The antibody Fv covers a patch of strands and loops on a RecO N-terminal domain-containing protein from Nitrospinaceae, where a tryptophan and a glutamate lie near arginines and aliphatic side chains. All structures and binding effects here come from computation, and none has been measured in a lab.

Target: MALYKTRAIVLKSINLSESDRLVTFLTENSGKIKCVAKGARKVKNQFWGSLEPMSQVNLIYFGKENQNLYRLNQADIIDSSQLSAKILKKFIKEYIFWS

Starting Fv: VH: QVQLTESGPGLVAPSQSLSITCTVSGFSLLEYFVHWVRQPPGKGLEWLVVIDGSDFRAYNSALKSRLSISKDNSKSQVFLKMNSLQTDDTAMYYCARSYVMDYWGQGTTLTVSS VL: DIELTQSPATLSVTPGDSVSLSCRASQSVDNKLHWYQQKSHESPRLLIKYATQLHSGIPSRFSGSGSGTDFTLSINSVETEDFGMYFCQQTSSLEVTFGGGTKLEIK

In silico complex, binder last:
């Protein structure tokens, strides 16, 4: 179990339970991952406003390497200039053009 | 491709209720915030209420007792209701998408007059 | 709620001038301060998000700076299409608020 840090783009965010959301990210170096955002449906949650699709974030998540579902620790909005050209090209190719 | 369109009654008598609809396309109401914002003639912008993708709601506290917001995800519609209208509720009413309002409708005018 | 005070209320300039518009918050909003333009008979248009981030499709002559309570929108070499109203907005609290606006008009 470890904490991972990466820059990412939010691809999708949906309700998982009464209090939680399931969020899919495209990460700079680890491809597509899924995280549980615990309490993201509650008042005064730390993720409010940062989990809409196309949001660009500094992401911190927790789990085992190559786990199917991680726990979201932190998602802070960043400027698109902080993202690598590689992730932007991959996002356009895989999620704008093909979707 | 992303569009929001407001529709409402145009003219309403004082003490009556307002019902305005925001019809959206190009995005899912399950994933995005939708805000209501109004602008009285010649005046600034006043935020009213938001509903987010998880159905959480936040309100302008001065107006909360008169406001309600709901949505129908299958019809891609967000509904604003406002009770006990007075003449100073006369304004352009907008809906806007996202936490930071990146897309706005064209607005619909409400006139409250006897 | 968080009050946003914009100054000046009106700014009269000649095309080609560079200008700065101020927005001051009654308490810290961190970087959750956004700028909108509204031209006559139009809906508001997002210019700057999170204090400094230029929104997609907005000309690079627009820029934003500041954090906490003091924020500035700058327009380098004003063009004739830039005249209109400018509003700041905070989303730091659950209750969103707008500033009163600055009118940018031709001298």

HC and LC mark the binder's heavy and light chains, and residues without a prefix belong to the target. Numbering is sequential along each chain rather than by an antibody scheme.

The first mutant combines HC p.Phe33Trp, HC p.Ser98Asp, HC p.Tyr99His and LC p.Thr52Tyr, for a predicted loss against the starting design. Originally, HC Phe33 and HC Tyr99 rest against Trp48 and Gly49, while HC Ser98 hydrogen-bonds to Glu52. An aspartate there might repel Glu52, but the mutant has no reliable pose to check.

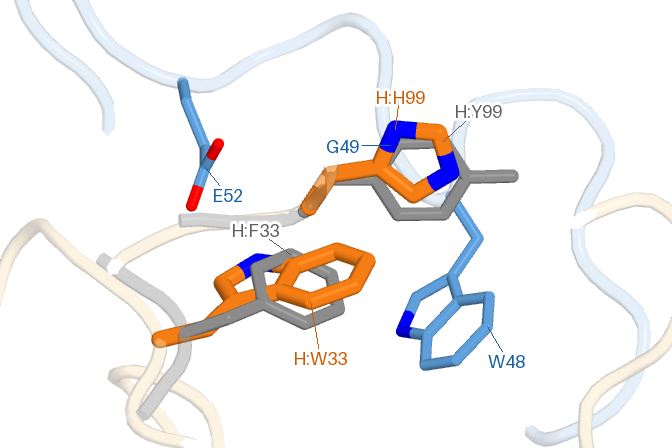
HC p.Phe33Trp and HC p.Tyr99His overlaid on the earlier pose near Trp48, Gly49 and Glu52, with old side chains gray, new ones orange and the target blue. Here and below, any dashes link polar atoms that lie close in one sampled model; some don't hold up in repeat predictions, and the text doesn't count them.

HC p.Glu31Leu, HC p.Tyr32Asn, HC p.Ser54Leu and LC p.Gln53Thr also give a predicted loss. HC Glu31 and HC Tyr32 normally hydrogen-bond to the backbone of Ser13 and Pro53, respectively. Removing those side chains may matter, though the new placement is uncertain.

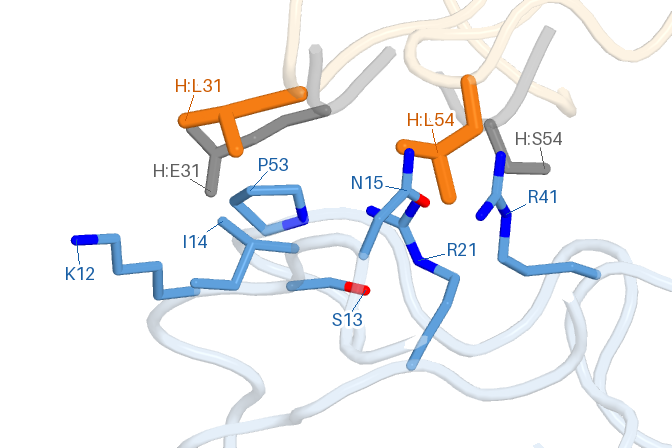
HC p.Ser54Leu and HC p.Glu31Leu overlaid on the earlier pose near Ser13, Arg21, Arg41 and Pro53.

With HC p.Tyr32Arg, HC p.Ser54Leu, LC p.Gln53Met and LC p.Val96Phe, there is a predicted gain, and this becomes the best design so far. HC position 54 trades its Arg41 contact for packing along Ser13, Ile14 and Asn15, still touching Arg21. LC Met53 lies against Ile77 and Ile78, where the glutamine met Asp79, and LC Phe96 reaches Trp48. HC Asp52 also gains a salt bridge to Arg21.

Added hydrophobic packing plausibly outweighs the hydrogen bonds lost from HC positions 30 to 32. Since HC Leu54 also appears in the previous mutant, it evidently guarantees nothing alone.

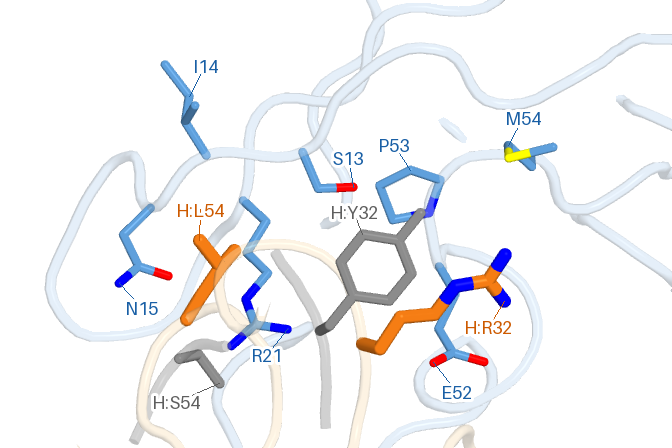
HC p.Ser54Leu and HC p.Tyr32Arg with Ser13, Ile14, Asn15, Arg21, Glu52 and Pro53.

A mutant of that design carrying HC p.Val50Met, HC p.Leu54Arg and HC p.Tyr99Leu shows a large predicted loss. HC Val50 and HC Tyr99 both contact Trp48, and the arginine would bring positive charge near Arg21. Without a dependable pose, either disturbance could be responsible.

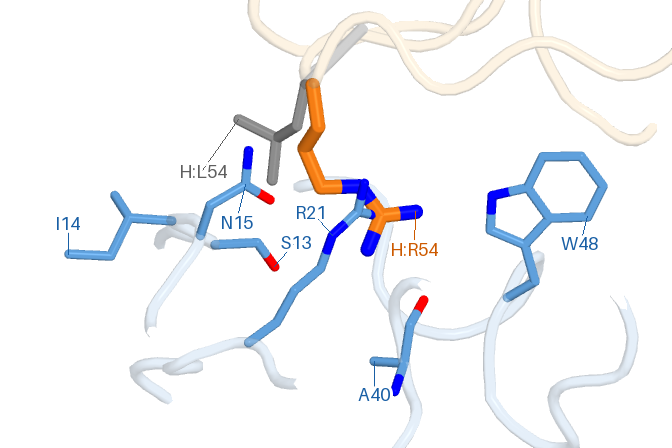
HC p.Leu54Arg overlaid on the earlier pose near Ser13, Ile14, Asn15 and Arg21.

HC p.Arg32Ser, HC p.Phe33Trp, LC p.Lys32Ser and LC p.Phe96Met produce another large predicted loss, with no settled pose. The replaced arginine and lysine only graze the target, whereas both phenylalanines sit against Trp48, making disrupted aromatic packing a reasonable suspect.

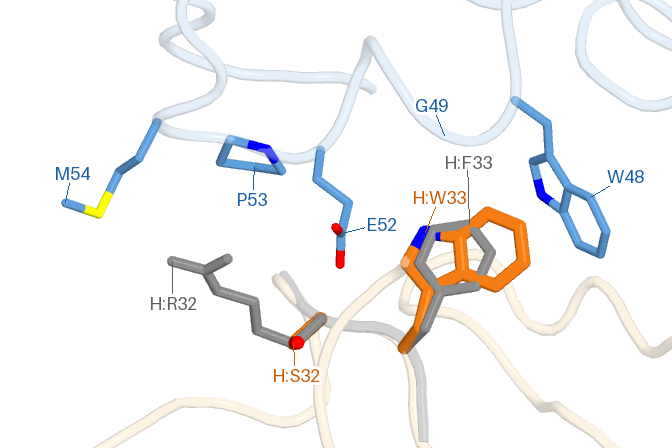
HC p.Phe33Trp and HC p.Arg32Ser overlaid on the earlier pose near Trp48, Glu52 and Pro53.

For HC p.Arg32Asn, HC p.Leu54Glu, LC p.Met53Lys and LC p.Leu94Asn, the predicted loss is large. Polar groups replace hydrophobic side chains that cover Ile14, Ile77, Ile78, Val43 and Trp48. They probably suit those surfaces poorly, although the resulting contacts are unresolved.

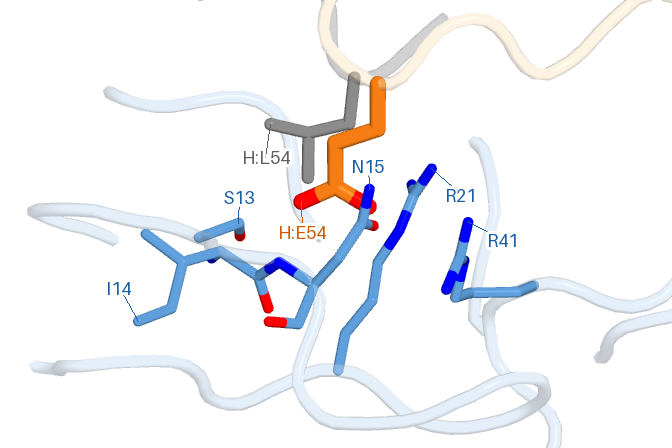
HC p.Leu54Glu overlaid on the earlier pose near Ile14, Asn15, Arg21 and Arg41.

Combining HC p.Asp52Ile, HC p.Ser98Tyr, LC p.Leu94Trp and LC p.Phe96Tyr brings a large predicted loss. Isoleucine can neither pair with Arg21 nor hydrogen-bond to Trp48 as HC Asp52 does. The bulkier residues may also crowd Trp48 and Glu52, but no trustworthy pose emerges.

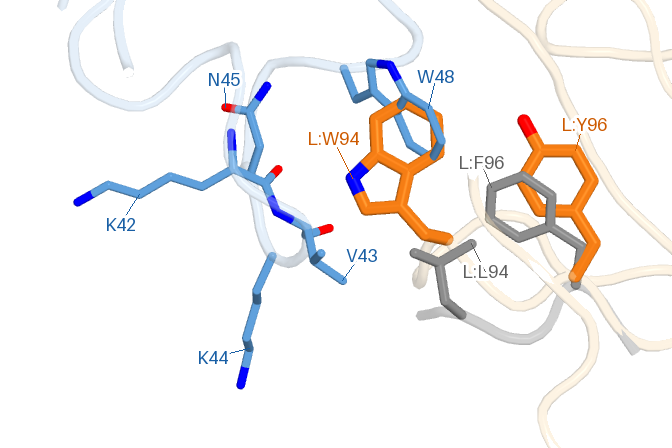
LC p.Leu94Trp and LC p.Phe96Tyr overlaid on the earlier pose near Val43 and Trp48.

The mutant with HC p.Arg32Tyr, HC p.Leu54Ala, HC p.Ser98Phe and LC p.Phe96Arg suffers a large predicted loss too. Alanine offers less surface to the Ser13 to Asn15 strand, and arginine replaces a ring beside Trp48. Both are possible causes, as the binding geometry stays unclear.

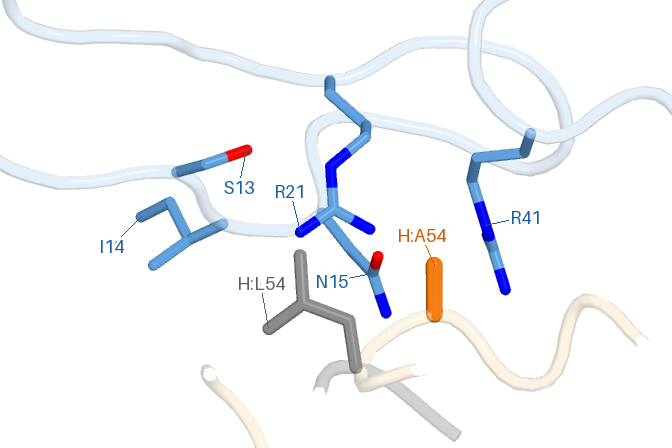
HC p.Leu54Ala with Ser13, Ile14, Asn15 and Arg21.

HC p.Phe33Tyr and HC p.Tyr99Ser deliver a predicted gain and are carried forward. HC Tyr33 keeps the phenylalanine's contacts with Trp48 and Glu52. HC Ser99 gives up ring packing on Trp48 but adds a hydrogen bond to the Gly49 backbone, and HC Ser98 regains its bond to Glu52. A small hydroxyl side chain may let CDR-H3 fit this loop more closely.

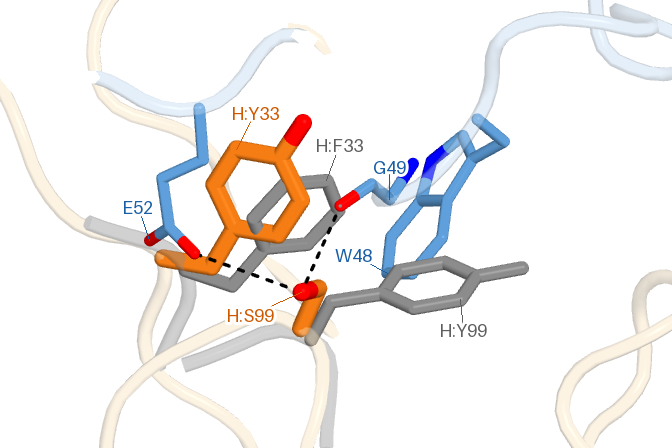
HC p.Tyr99Ser and HC p.Phe33Tyr with Trp48, Gly49 and Glu52.

Next come HC p.Arg32Ser, HC p.Tyr33Phe, LC p.Met53Thr and LC p.Phe96Val, with a large predicted loss against the best design so far. Shorter side chains would reach less well toward Glu52, Trp48 and the Ile77 to Asp79 stretch, though the model cannot place this mutant reliably.

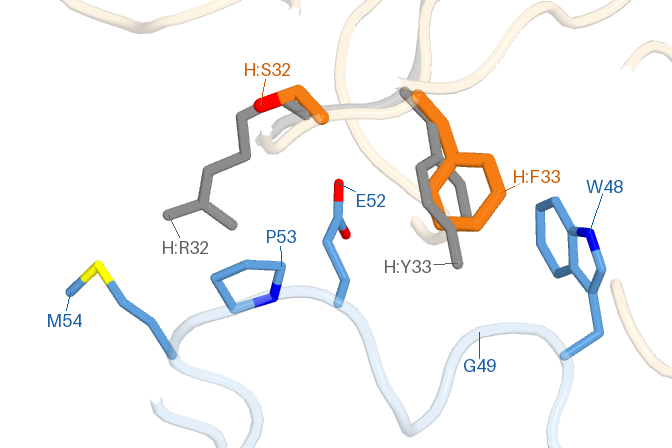
HC p.Tyr33Phe and HC p.Arg32Ser overlaid on the earlier pose near Trp48, Glu52 and Met54.

HC p.Glu31Met, HC p.Phe56Asp, LC p.Thr91Ser and LC p.Leu94Pro yield a predicted gain, and all are kept. HC position 56 exchanges packing on Arg41, Lys42, Val43 and Trp48 for salt bridges with Arg21 and Arg41. HC Met31 settles against Pro53, Met54 and Tyr95, where the glutamate made little contact. LC Pro94 retains Val43, LC Ser91 brushes Trp48, and HC Leu54 loses its backbone bond to Asn15. Charge pairing and methionine packing could both contribute.

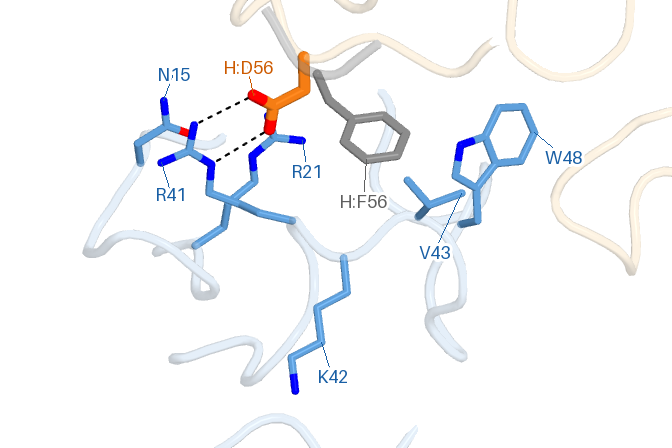
HC p.Phe56Asp with Arg21, Arg41, Lys42, Val43 and Trp48.

HC p.Asp52Glu with LC p.His55Gln leaves predicted binding essentially unchanged and is not adopted. The longer acid keeps the Arg21 salt bridge and adds a hydrogen bond to Trp48, without evident benefit. LC position 55 makes no lasting contact either way.

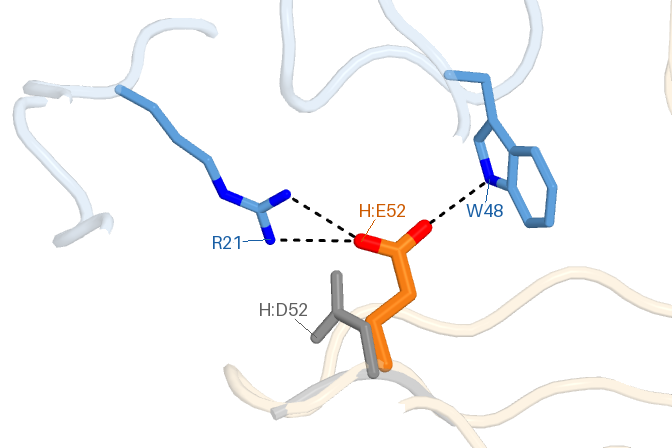
HC p.Asp52Glu with Arg21 and Trp48.

Introducing HC p.Met31Glu, HC p.Arg32Met, HC p.Asp56Trp and HC p.Ser99Leu causes a large predicted loss. The new pose is doubtful, but tryptophan cannot form the salt bridges to Arg21 and Arg41, and leucine lacks the hydroxyl that HC Ser99 offers the Gly49 to Glu52 loop.

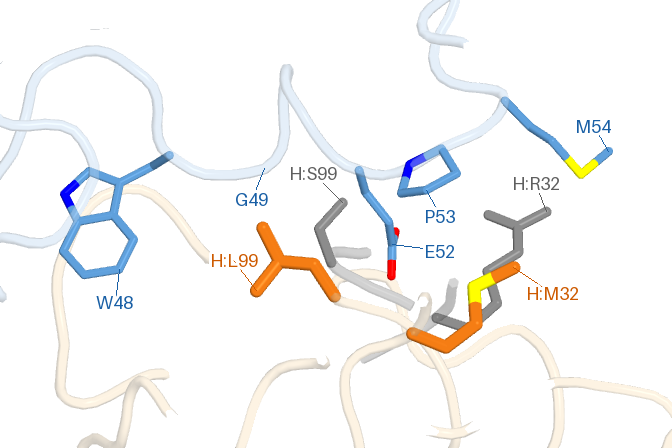
HC p.Ser99Leu and HC p.Arg32Met with Trp48, Gly49, Glu52 and Met54.

The pair HC p.Arg32Asn and HC p.Leu54Ser is a large predicted loss. HC Arg32 now lies against Glu52 and Met54, and HC Leu54 covers the Ser13 to Asn15 strand. At least one apparently matters in this background, but with no firm pose their roles cannot be separated.

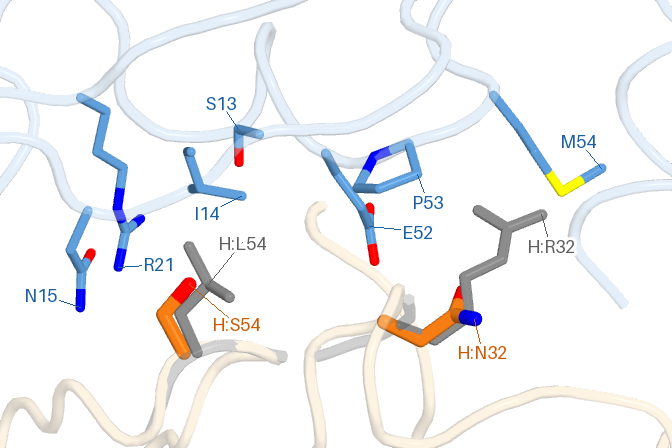
HC p.Leu54Ser and HC p.Arg32Asn overlaid on the earlier pose near Ile14, Arg21, Glu52 and Met54.

From HC p.Asp52Trp, HC p.Leu54Tyr, LC p.Met53Trp and LC p.Pro94Glu comes a large predicted loss. The acid facing Arg21 disappears, rings replace flexible side chains at Ile14 and Ile77, and a charge replaces the proline beside Val43. Lost pairing or crowding may explain why no clear pose forms.

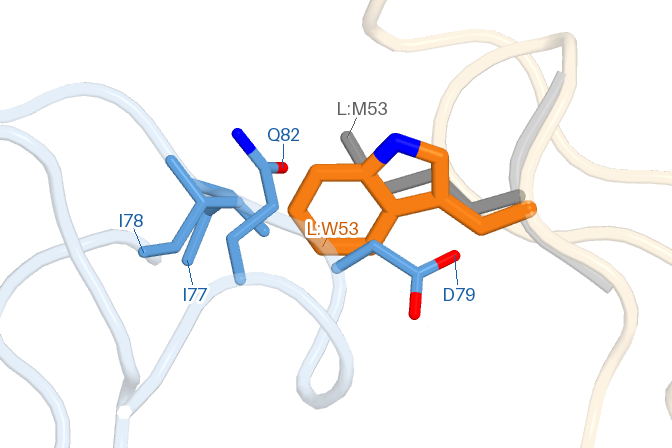
LC p.Met53Trp overlaid on the earlier pose near Ile77, Ile78 and Asp79.

HC p.Asp52Glu with HC p.Asp55Gly makes no appreciable predicted difference, so the best design so far stands. The glutamate again reaches Arg21 and Trp48, while HC position 55 has no stable contact before or after. Either acid seems adequate opposite Arg21.

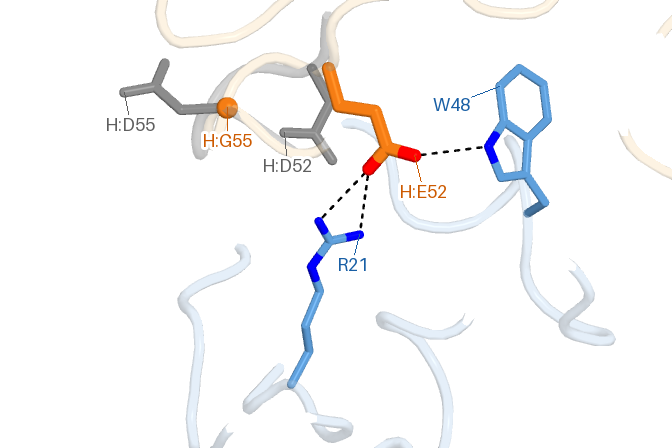
HC p.Asp52Glu and HC p.Asp55Gly with Arg21 and Trp48.

HC p.Leu30Ser, LC p.Ser93Asp and LC p.Glu95Asp give a predicted gain and are retained. LC Asp93 forms a salt bridge with Lys44 where the serine had no steady partner. That is the likeliest cause, since the other substituted positions make no persistent contact, but it is not tested alone. LC Ser91 also sits more firmly on Trp48, while HC Met31 loses Met54.

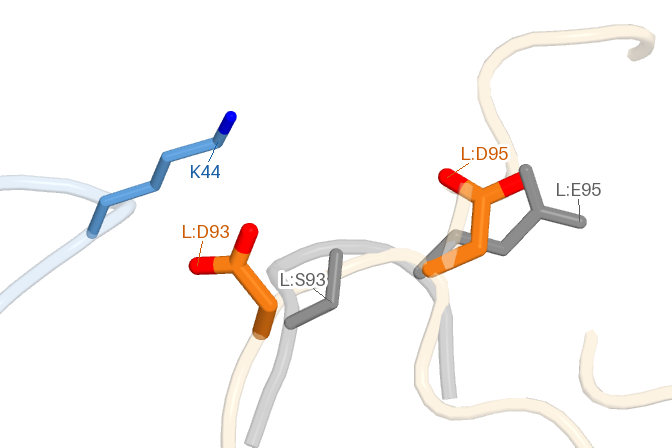
LC p.Ser93Asp and LC p.Glu95Asp with Lys44.

That mutant is the best overall, with a confidently modelled interface and a large predicted gain over the start.

Final Fv: VH: QVQLTESGPGLVAPSQSLSITCTVSGFSLSMRYVHWVRQPPGKGLEWLVVIDGLDDRAYNSALKSRLSISKDNSKSQVFLKMNSLQTDDTAMYYCARSSVMDYWGQGTTLTVSS VL: DIELTQSPATLSVTPGDSVSLSCRASQSVDNKLHWYQQKSHESPRLLIKYATMLHSGIPSRFSGSGSGTDFTLSINSVETEDFGMYFCQQSSDPDFTFGGGTKLEIK

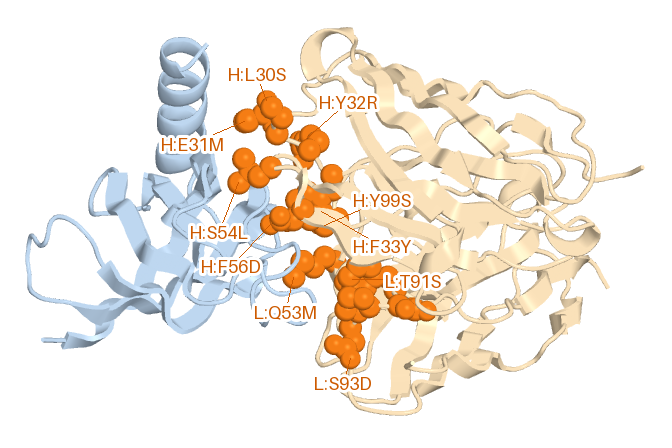
The final complex, with the target pale blue, the binder pale orange and side chains that differ from the start as orange spheres.

The predictions favor a binder that surrounds Trp48, here with the rings of HC Tyr33 and LC Phe96, supported by HC His35, HC Val50 and LC Ser91. Beside them, small hydroxyl residues at HC positions 98 and 99 hydrogen-bond to Glu52 and the Gly49 backbone. Acids suit the basic residues: aspartate or glutamate at HC position 52 for Arg21, HC Asp56 for Arg21 and Arg41, and LC Asp93 for Lys44. Moderate hydrophobic side chains cover the rest, with HC Leu54 along Ser13 to Asn15, HC Met31 on Pro53, LC Pro94 on Val43, and LC Met53 joining LC Tyr50 at Ile77.

The predictions disfavor combinations that remove those acids, put bulk at HC position 98, place tryptophan or leucine at HC positions 33 and 99 respectively, or replace HC Arg32, HC Leu54 or LC Phe96. Because every mutant carries several substitutions, these preferences are better supported as a set than individually.